The binder covers a surface of the head-tail joining protein from Enterobacterales that consists of one face of a helix near the N terminus, the neighbouring strands and their loops. Exposed hydrophobic side chains alternate there with acidic ones. All structures and binding effects described here are predictions from modelled interfaces, and none has been measured.

The target sequence is: MSFESDLAAGDAQMMATFAEPGGVTLWPDTSRRTVIQAIYDAPWQGTDVPNGGQIQGRDARFSAFDRDISGLNKGDAVVVRGKMLYVKSLQPDGTGLTVVWLSEYRKSPHDRTGGLL

The starting design, a 63-residue minibinder, is: MSEKERQRMISKWWRVRREIVLIYRLLKEAGKDDSGSDEIKKAAIEIYKSFIRDFVEKVEAAQ

The two are predicted to dock like this:
Amino acid sequence: MSFESDLAAGDAQMMATFAEPGGVTLWPDTSRRTVIQAIYDAPWQGTDVPNGGQIQGRDARFSAFDRDISGLNKGDAVVVRGKMLYVKSLQPDGTGLTVVWLSEYRKSPHDRTGGLL
Amino acid sequence: MSEKERQRMISKWWRVRREIVLIYRLLKEAGKDDSGSDEIKKAAIEIYKSFIRDFVEKVEAAQ
Repeated sequence: MSFESDLAAGDAQMMATFAEPGGVTLWPDTSRRTVIQAIYDAPWQGTDVPNGGQIQGRDARFSAFDRDISGLNKGDAVVVRGKMLYVKSLQPDGTGLTVVWLSEYRKSPHDRTGGLL
Repeated sequence: MSEKERQRMISKWWRVRREIVLIYRLLKEAGKDDSGSDEIKKAAIEIYKSFIRDFVEKVEAAQ
């Protein structure tokens, strides 16, 4: 009880301090367009890749309260820092916070539901 | 504060938080309700609260 309320209070403090300026816009081209607070962790880019080659496992992600992302699903579009991204996965941890992993590319050239056969 | 440093702080927060939540879940799953497990939960959450305060103050000082 005290643990859970104190965890939530600390999460709220982090959100107030580190929430992405301008927030994250969910469903930007729909009537459901909604701006939420989220802590955004941008992908690292530039010449400082890990040694030995291309490490591209550092997708963008954001952390948001579960109540703020109700209805968000894999493949949905979002905007953060003026850039359109797409939900790759959602990882709730059961404490009221979810990590949402993002991709820069709309994926489905081969992943179209051709497997419905 | 630089974007790299902001990102490092966010990643560190997530790691600390994840460990705090793990400790809590392990104690709950083991069925520990005694005063010893309460002390561990309290210590963990106090570490989290202290970490948050320090983190926020660092951000404010960097501005």

The binder meets the target with two helices. Its first reaches from the target's helix across the strands, while its second runs along the target's helix from Phe3 to Phe18. Each trial alters the best design so far, called the parent, and every change is to the binder.

The first trial is K41I, in the second helix, where Lys41 only grazes the target's Phe3. When it is introduced, the complex is predicted to be tighter. Ile41 packs against Phe3, and a branched hydrocarbon probably makes a better cover for that ring than a flexible, charged lysine. Farther away, the binder's Arg6 and Trp14 gain hydrogen bonds to the target's Tyr40 backbone and Ser63, respectively. K41I is carried forward.

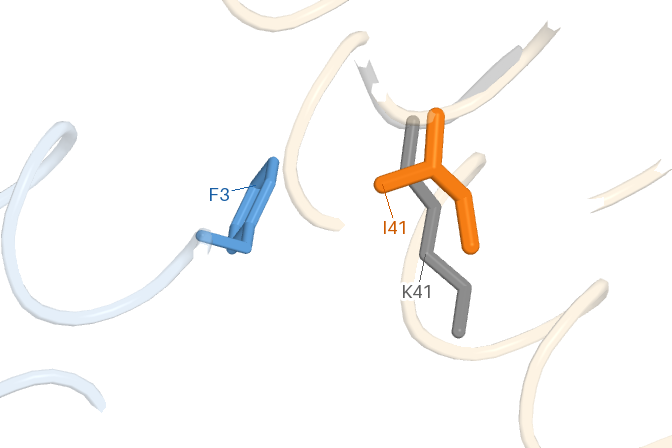
K41I beside the target's Phe3, with the old side chain in gray, the new one in orange and target residues in blue. Only one of the repeated predictions is pictured each time, with dashes for its possible hydrogen bonds; some don't hold up in repeat predictions, and the text doesn't count them.

K49P replaces a second-helix lysine that lies against the target's Asp6 and forms a salt bridge with it. What it produces is weaker predicted binding. Pro49 still touches Asp6 but has no charge to pair with it, and the binder's Ile41 and Ile45 lose their packing on the target's Phe3 and Leu7, respectively. Proline lacks the backbone NH that a helix uses for hydrogen bonding, so local distortion may matter more than the missing charge. The parent stays.

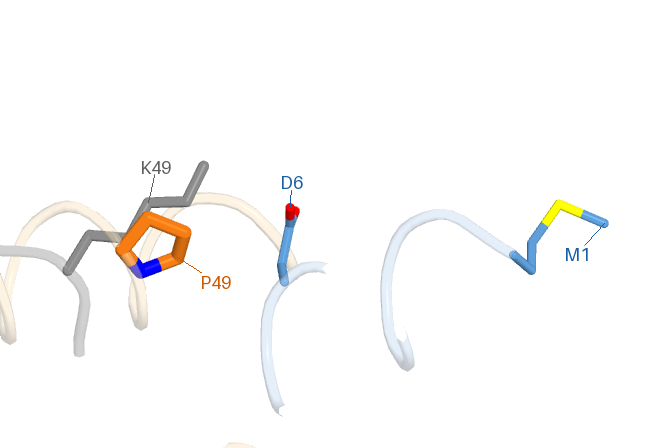
K49P with the target's Met1 and Asp6.

R17F is in the first helix. Arg17 packs against the target's Leu7, Asp11 and Leu97, forms salt bridges with Asp11 and Asp93, and hydrogen-bonds to Thr95. When the change is applied, binding is expected to weaken greatly. No reliable bound arrangement emerges, so there are no new contacts to inspect. Arginine offers a hydrocarbon stem to the leucines and a charged tip to the aspartates, and phenylalanine presumably leaves those acids without a partner. Arg17 is retained.

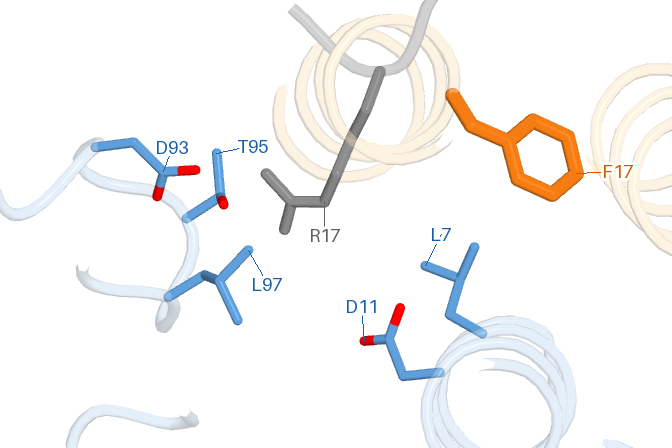
R17F among the target's Leu7, Asp11, Asp93, Thr95 and Leu97.

F55L alters a second-helix residue that rests on the target's Met14 and Phe18. With leucine introduced, the modelled complex is tighter. Leu55 keeps only the Met14 contact. Elsewhere, the binder's Arg6 gains a salt bridge to the target's Glu20, and its Trp13 stops packing on the target's Asp11. A smaller side chain may let the helices settle together more easily, but the local contacts do not explain the gain. F55L joins the parent.

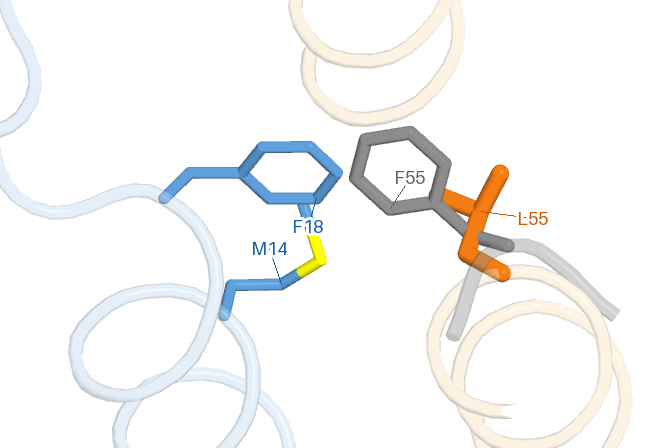
F55L next to the target's Met14 and Phe18.

L27I exchanges a first-helix leucine, which has no lasting contact with the target, for its isomer. The change produces essentially unaltered binding in the prediction. Ile27 also stays clear of the target. The binder's Leu55 picks up the target's Phe18 while its Trp14 loses the hydrogen bond to the target's Ser63, remote shifts with no evident net effect. The parent keeps Leu27.

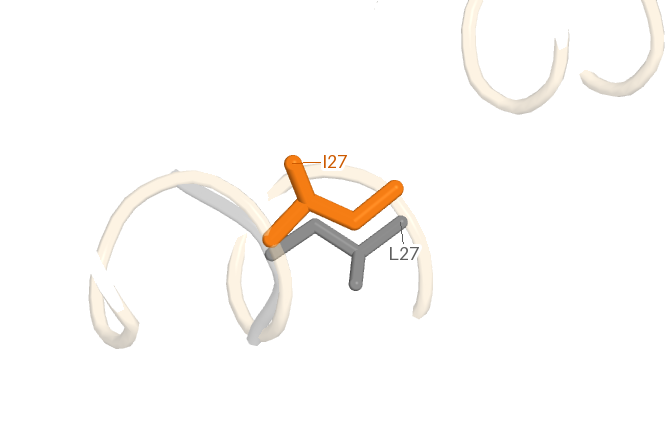
L27I, with no target residue near enough to draw.

R18Y falls directly after the binder's Arg17, at a position with no stable partner on the target. When it is applied, binding is expected to persist about unchanged. Tyr18 finds no partner either, probably because one step along a helix turns a side chain by about 100 degrees. The binder's Leu55 again reaches the target's Phe18, and its Glu46 sits near the like-charged target Asp6. The change is not kept.

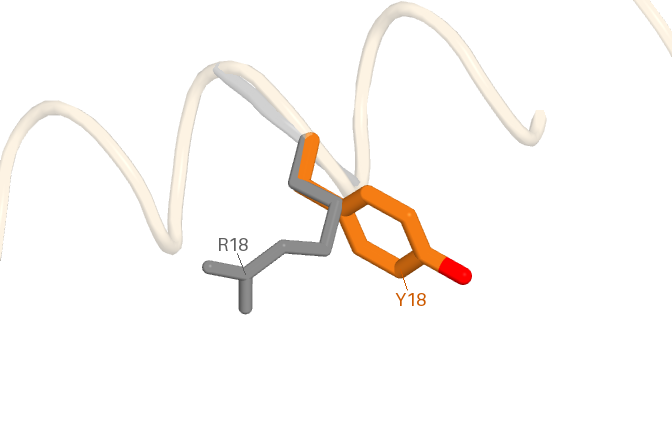
R18Y, with no target residue within drawing range.

I45Y acts on a second-helix isoleucine that touches the target's Phe3, Asp6 and Leu7. When tyrosine is introduced, the complex is computed to be weaker. Tyr45 packs on Asp6 and hydrogen-bonds to its backbone, but gives up both hydrophobic partners. The binder's Arg17, Tyr24 and Tyr48 also lose packing on the target's Asp11, Glu4 and Gly10, respectively. The ring seems too bulky for this space, and one hydrogen bond does not repay the disturbance. Ile45 remains.

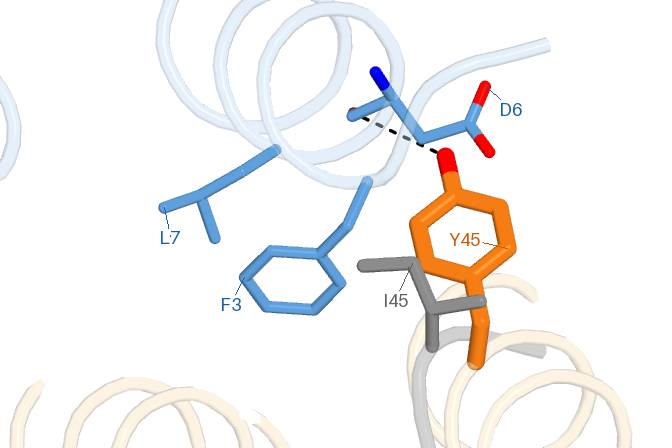
I45Y against the target's Phe3, Asp6 and Leu7.

I20F changes a first-helix residue that packs on the target's Phe3. What it produces in the model is weaker binding. Phe20 touches both Phe3 and Leu7, yet the binder's Tyr24 loses its packing and hydrogen bond with the target's Glu4, and its Arg17 no longer packs on the target's Asp11. The larger side chain probably makes its extra contact by crowding the neighbours on either side of it along the helix. The parent is unchanged.

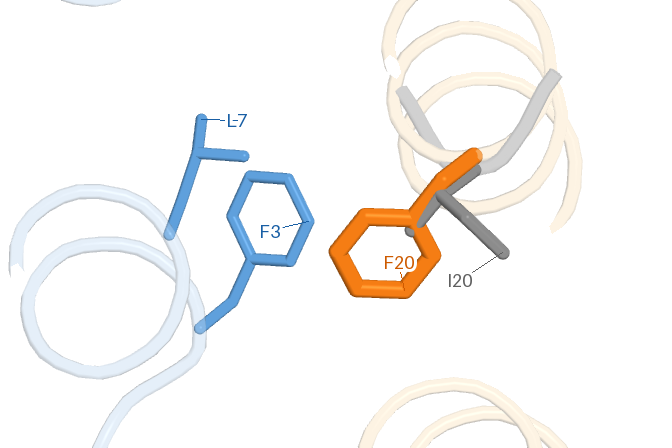
I20F with the target's Phe3 and Leu7.

Y24K lies one turn farther along, where Tyr24 packs on the target's Phe3 and Glu4 and hydrogen-bonds to the latter. Once it is applied, predicted binding holds at about the same level. Lys24 still lies against Phe3 and forms a salt bridge with Glu4. Both residues combine a nonpolar body with a polar tip, which may be why they serve equally well. The parent keeps Tyr24.

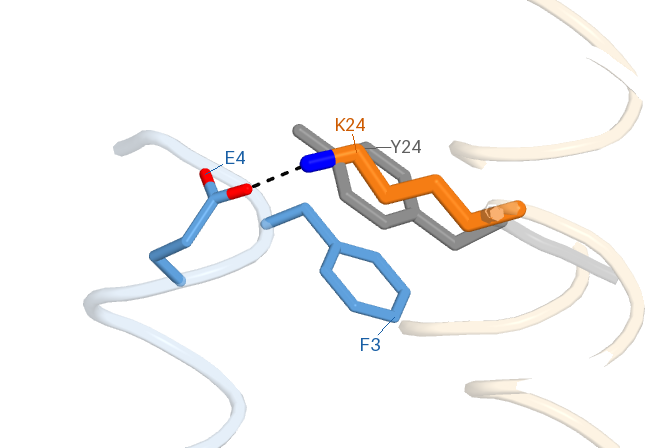
Y24K beside the target's Phe3 and Glu4.

I41D returns to the binder's Ile41, now packed on the target's Phe3. When aspartate is introduced, the predicted complex is far weaker. The binder's new aspartate hardly reaches the ring. The starting lysine also made little contact, so lost packing may be only part of the cost: the change brings negative charge toward a target helix that already carries Glu4 and Asp6. Ile41 stays.

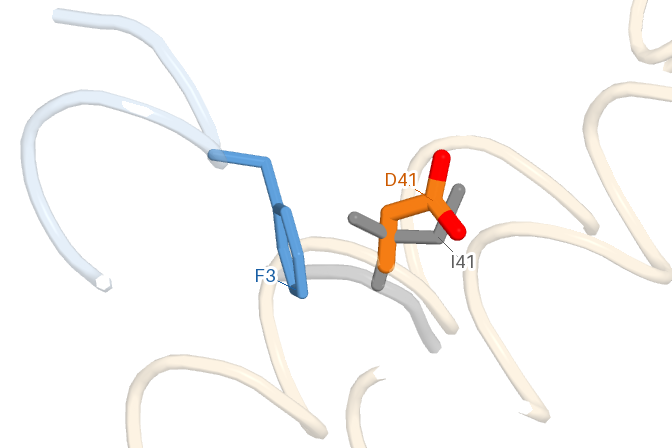
I41D near the target's Phe3.

R17Y/R25S changes two first-helix arginines. Arg17 spans the target's Leu7, Asp11, Asp93, Thr95 and Leu97, while Arg25 hydrogen-bonds to the Asp93 backbone. What the pair produces is much weaker predicted binding. The model cannot place the binder with confidence. The two effects cannot be separated, although R17F suggests that losing Arg17 would be enough, and a tyrosine hydroxyl supplies no positive charge. Neither change is kept.

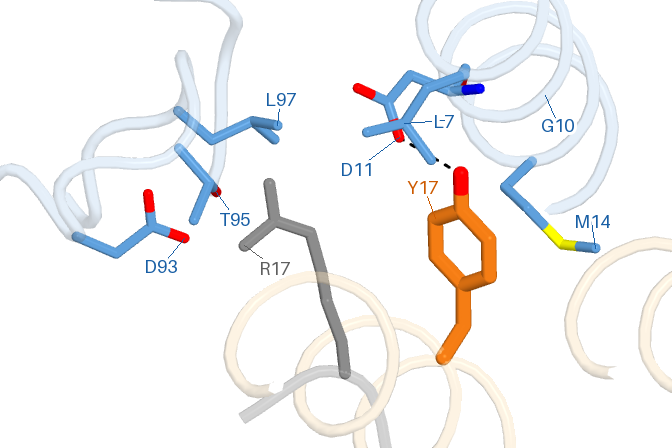
R17Y with the target's Leu7, Gly10, Asp11, Met14, Asp93, Thr95 and Leu97.

R17I puts a branched aliphatic residue where Arg17 meets the target's two leucines, two aspartates and Thr95. When it is applied, binding is expected to weaken sharply. Again no dependable complex is modelled. Aromatic and aliphatic replacements fare alike, which suggests that the site needs arginine's charge and hydrogen bonding as well as nonpolar contact. The parent keeps Arg17.

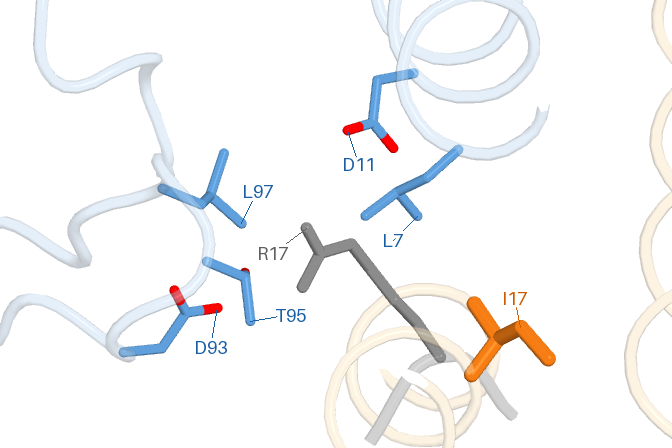
R17I among the target's Leu7, Asp11, Asp93, Thr95 and Leu97.

W14F/R25Q makes two changes in the first helix. Trp14 packs on the target's Ser63, Leu97 and Val99 and hydrogen-bonds to Ser63, and Arg25 bonds to the Asp93 backbone. When both are introduced, the complex is predicted to be tighter. Phe14 lies across the target's Asp41, Arg61, Phe62, Ser63 and Val99, while Gln25 preserves the backbone bond. The binder's Ile10 and Ser11 gain packing and a hydrogen bond, respectively, with the target's Asp41, and its Arg6 trades the target's Tyr40 backbone for that of Ala19. The smaller ring may sit better on the strands, but neither change is tested alone, so the credit is shared. Both enter the parent.

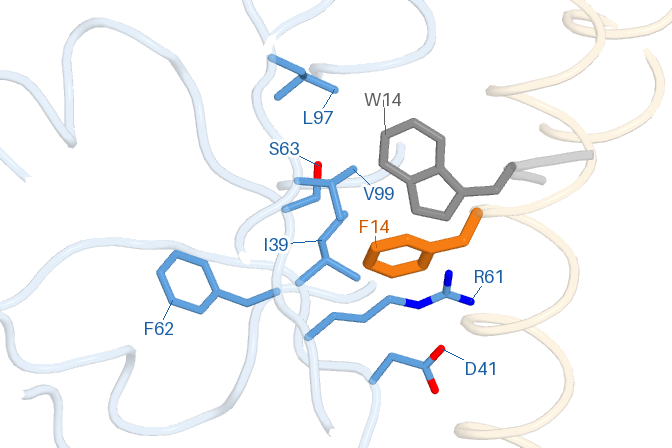
W14F over the target's Ile39, Asp41, Arg61, Phe62, Ser63, Leu97 and Val99.

I45A shortens the isoleucine that touches the target's Phe3, Asp6 and Leu7. It produces about the same computed binding. Ala45 keeps Phe3 and Asp6 and loses only Leu7, which other binder residues still cover. Set beside I45Y, this suggests that the position tolerates a small gap better than extra bulk. Ile45 is retained.

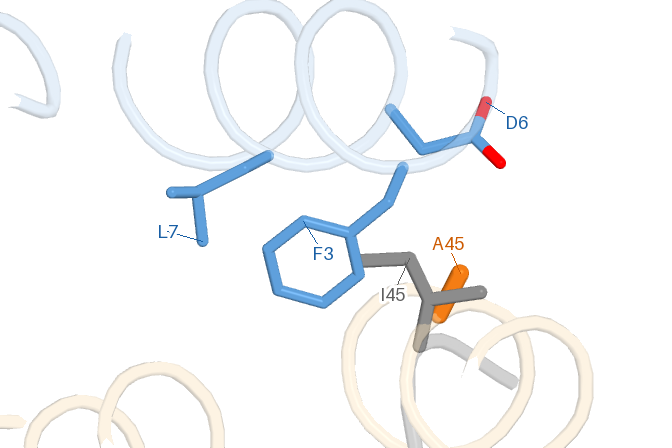
I45A with the target's Phe3, Asp6 and Leu7.

V56I lengthens a second-helix valine that packs on the target's Gln13 and Thr17. With the change applied, binding is expected to stay much as it is. Ile56 touches the same two residues, so the added carbon apparently finds little more to cover. The parent keeps Val56.

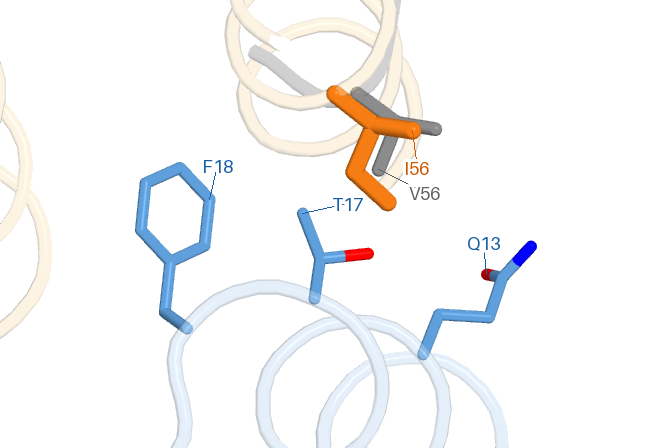
V56I near the target's Gln13, Thr17 and Phe18.

R18Y is now tried in the parent carrying Phe14 and Gln25, where Arg18 still has no persistent target contact. When it is introduced, the modelled complex is no different to speak of. Tyr18 again engages nothing on the target, consistent with a position outside the interface. The change is left out.

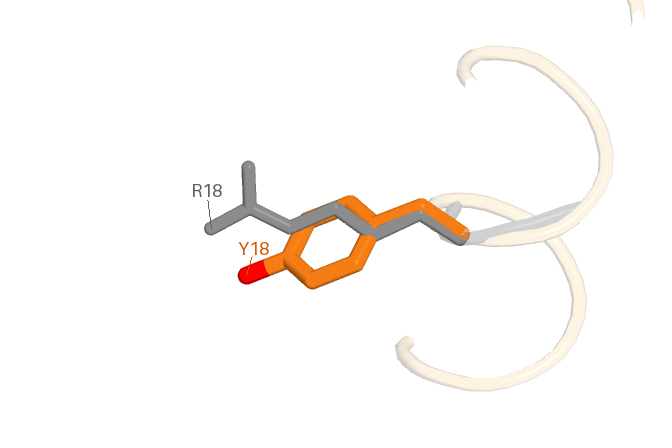
R18Y in the updated parent, with no target residue close enough to show.

K12L replaces a first-helix lysine that makes no regular contact with the target. What it produces is practically unaltered predicted binding. Leu12 makes no contact either, and a hydrophobic side chain presumably adds little without a surface to bury against. Lys12 stays.

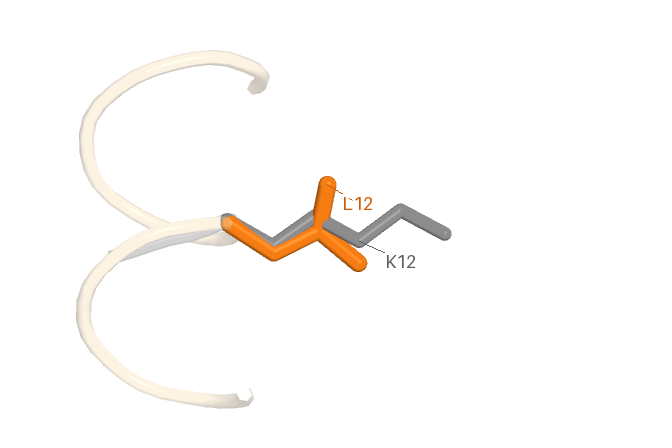
K12L, with no target residue nearby to draw.

F14L/K49V changes both helices. Phe14 covers the target's Asp41, Arg61, Phe62, Ser63 and Val99, and Lys49 packs and pairs with the target's Asp6. When the two are applied, binding is expected to persist roughly unchanged. Leu14 touches only Arg61, and Val49 just brushes Asp6. The binder's Ser11 gains a hydrogen bond to the target's Arg61, while its Val21 and Val56 lose the target's Asp93 and Gln13, respectively. The contacts do not explain why so much loss costs so little, and the two changes could mask each other. Still, the result suggests that the Asp6 salt bridge is dispensable and that K49P suffers mainly from its backbone. Neither change is adopted.

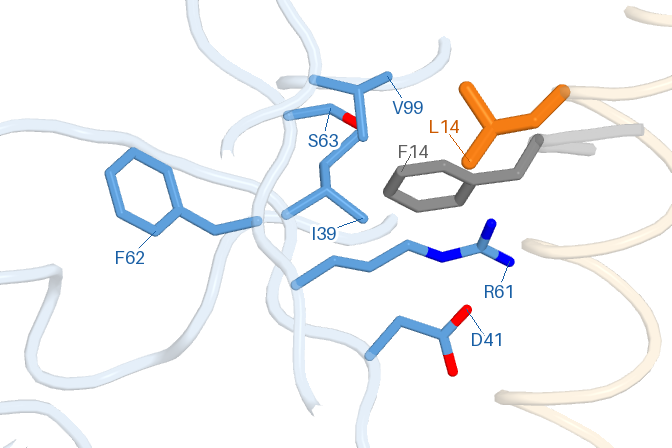
F14L over the target's Ile39, Asp41, Arg61, Phe62, Ser63 and Val99.

The best design overall carries W14F/R25Q/K41I/F55L. It is predicted to bind far better than the starting design, and its interface is modelled with confidence.

Its sequence is: MSEKERQRMISKWFRVRREIVLIYQLLKEAGKDDSGSDEIIKAAIEIYKSFIRDLVEKVEAAQ

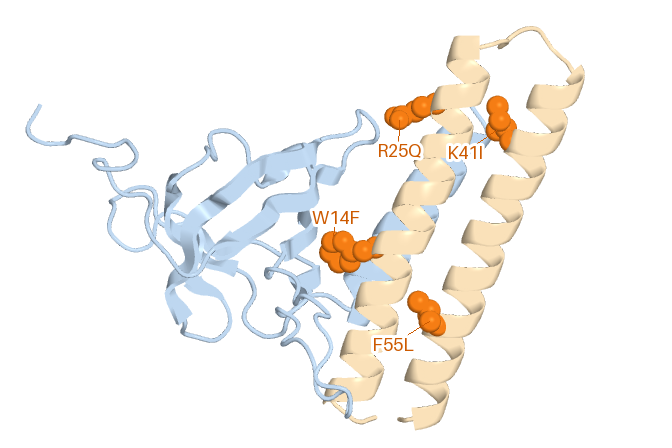
The whole final complex, with the target in pale blue, the binder in pale orange and side chains that differ from the start as orange spheres.

Above all, the predictions favor arginine at binder position 17, reaching past the target's Leu7 and Leu97 to Asp11, Asp93 and Thr95. Around the target's Phe3 they favor compact nonpolar side chains: isoleucine at binder positions 20 and 41, and isoleucine or alanine at 45. Binder position 24 accepts tyrosine or lysine, each able to cover Phe3 and bond to Glu4.

Near the target's Met14 and Phe18, the predictions prefer leucine to phenylalanine at binder position 55. They favor Phe14 over the strands together with Gln25 at the Asp93 loop, though only as a pair. The binder's Arg6, Ile10, Trp13, Tyr48 and Ile52 also line the modelled interface but are never varied, and the changes tried at 12, 18, 27 and 56 make little difference. The predictions argue against an uncharged residue at binder position 17, an acid at 41, aromatic bulk at 20 or 45, and proline at 49.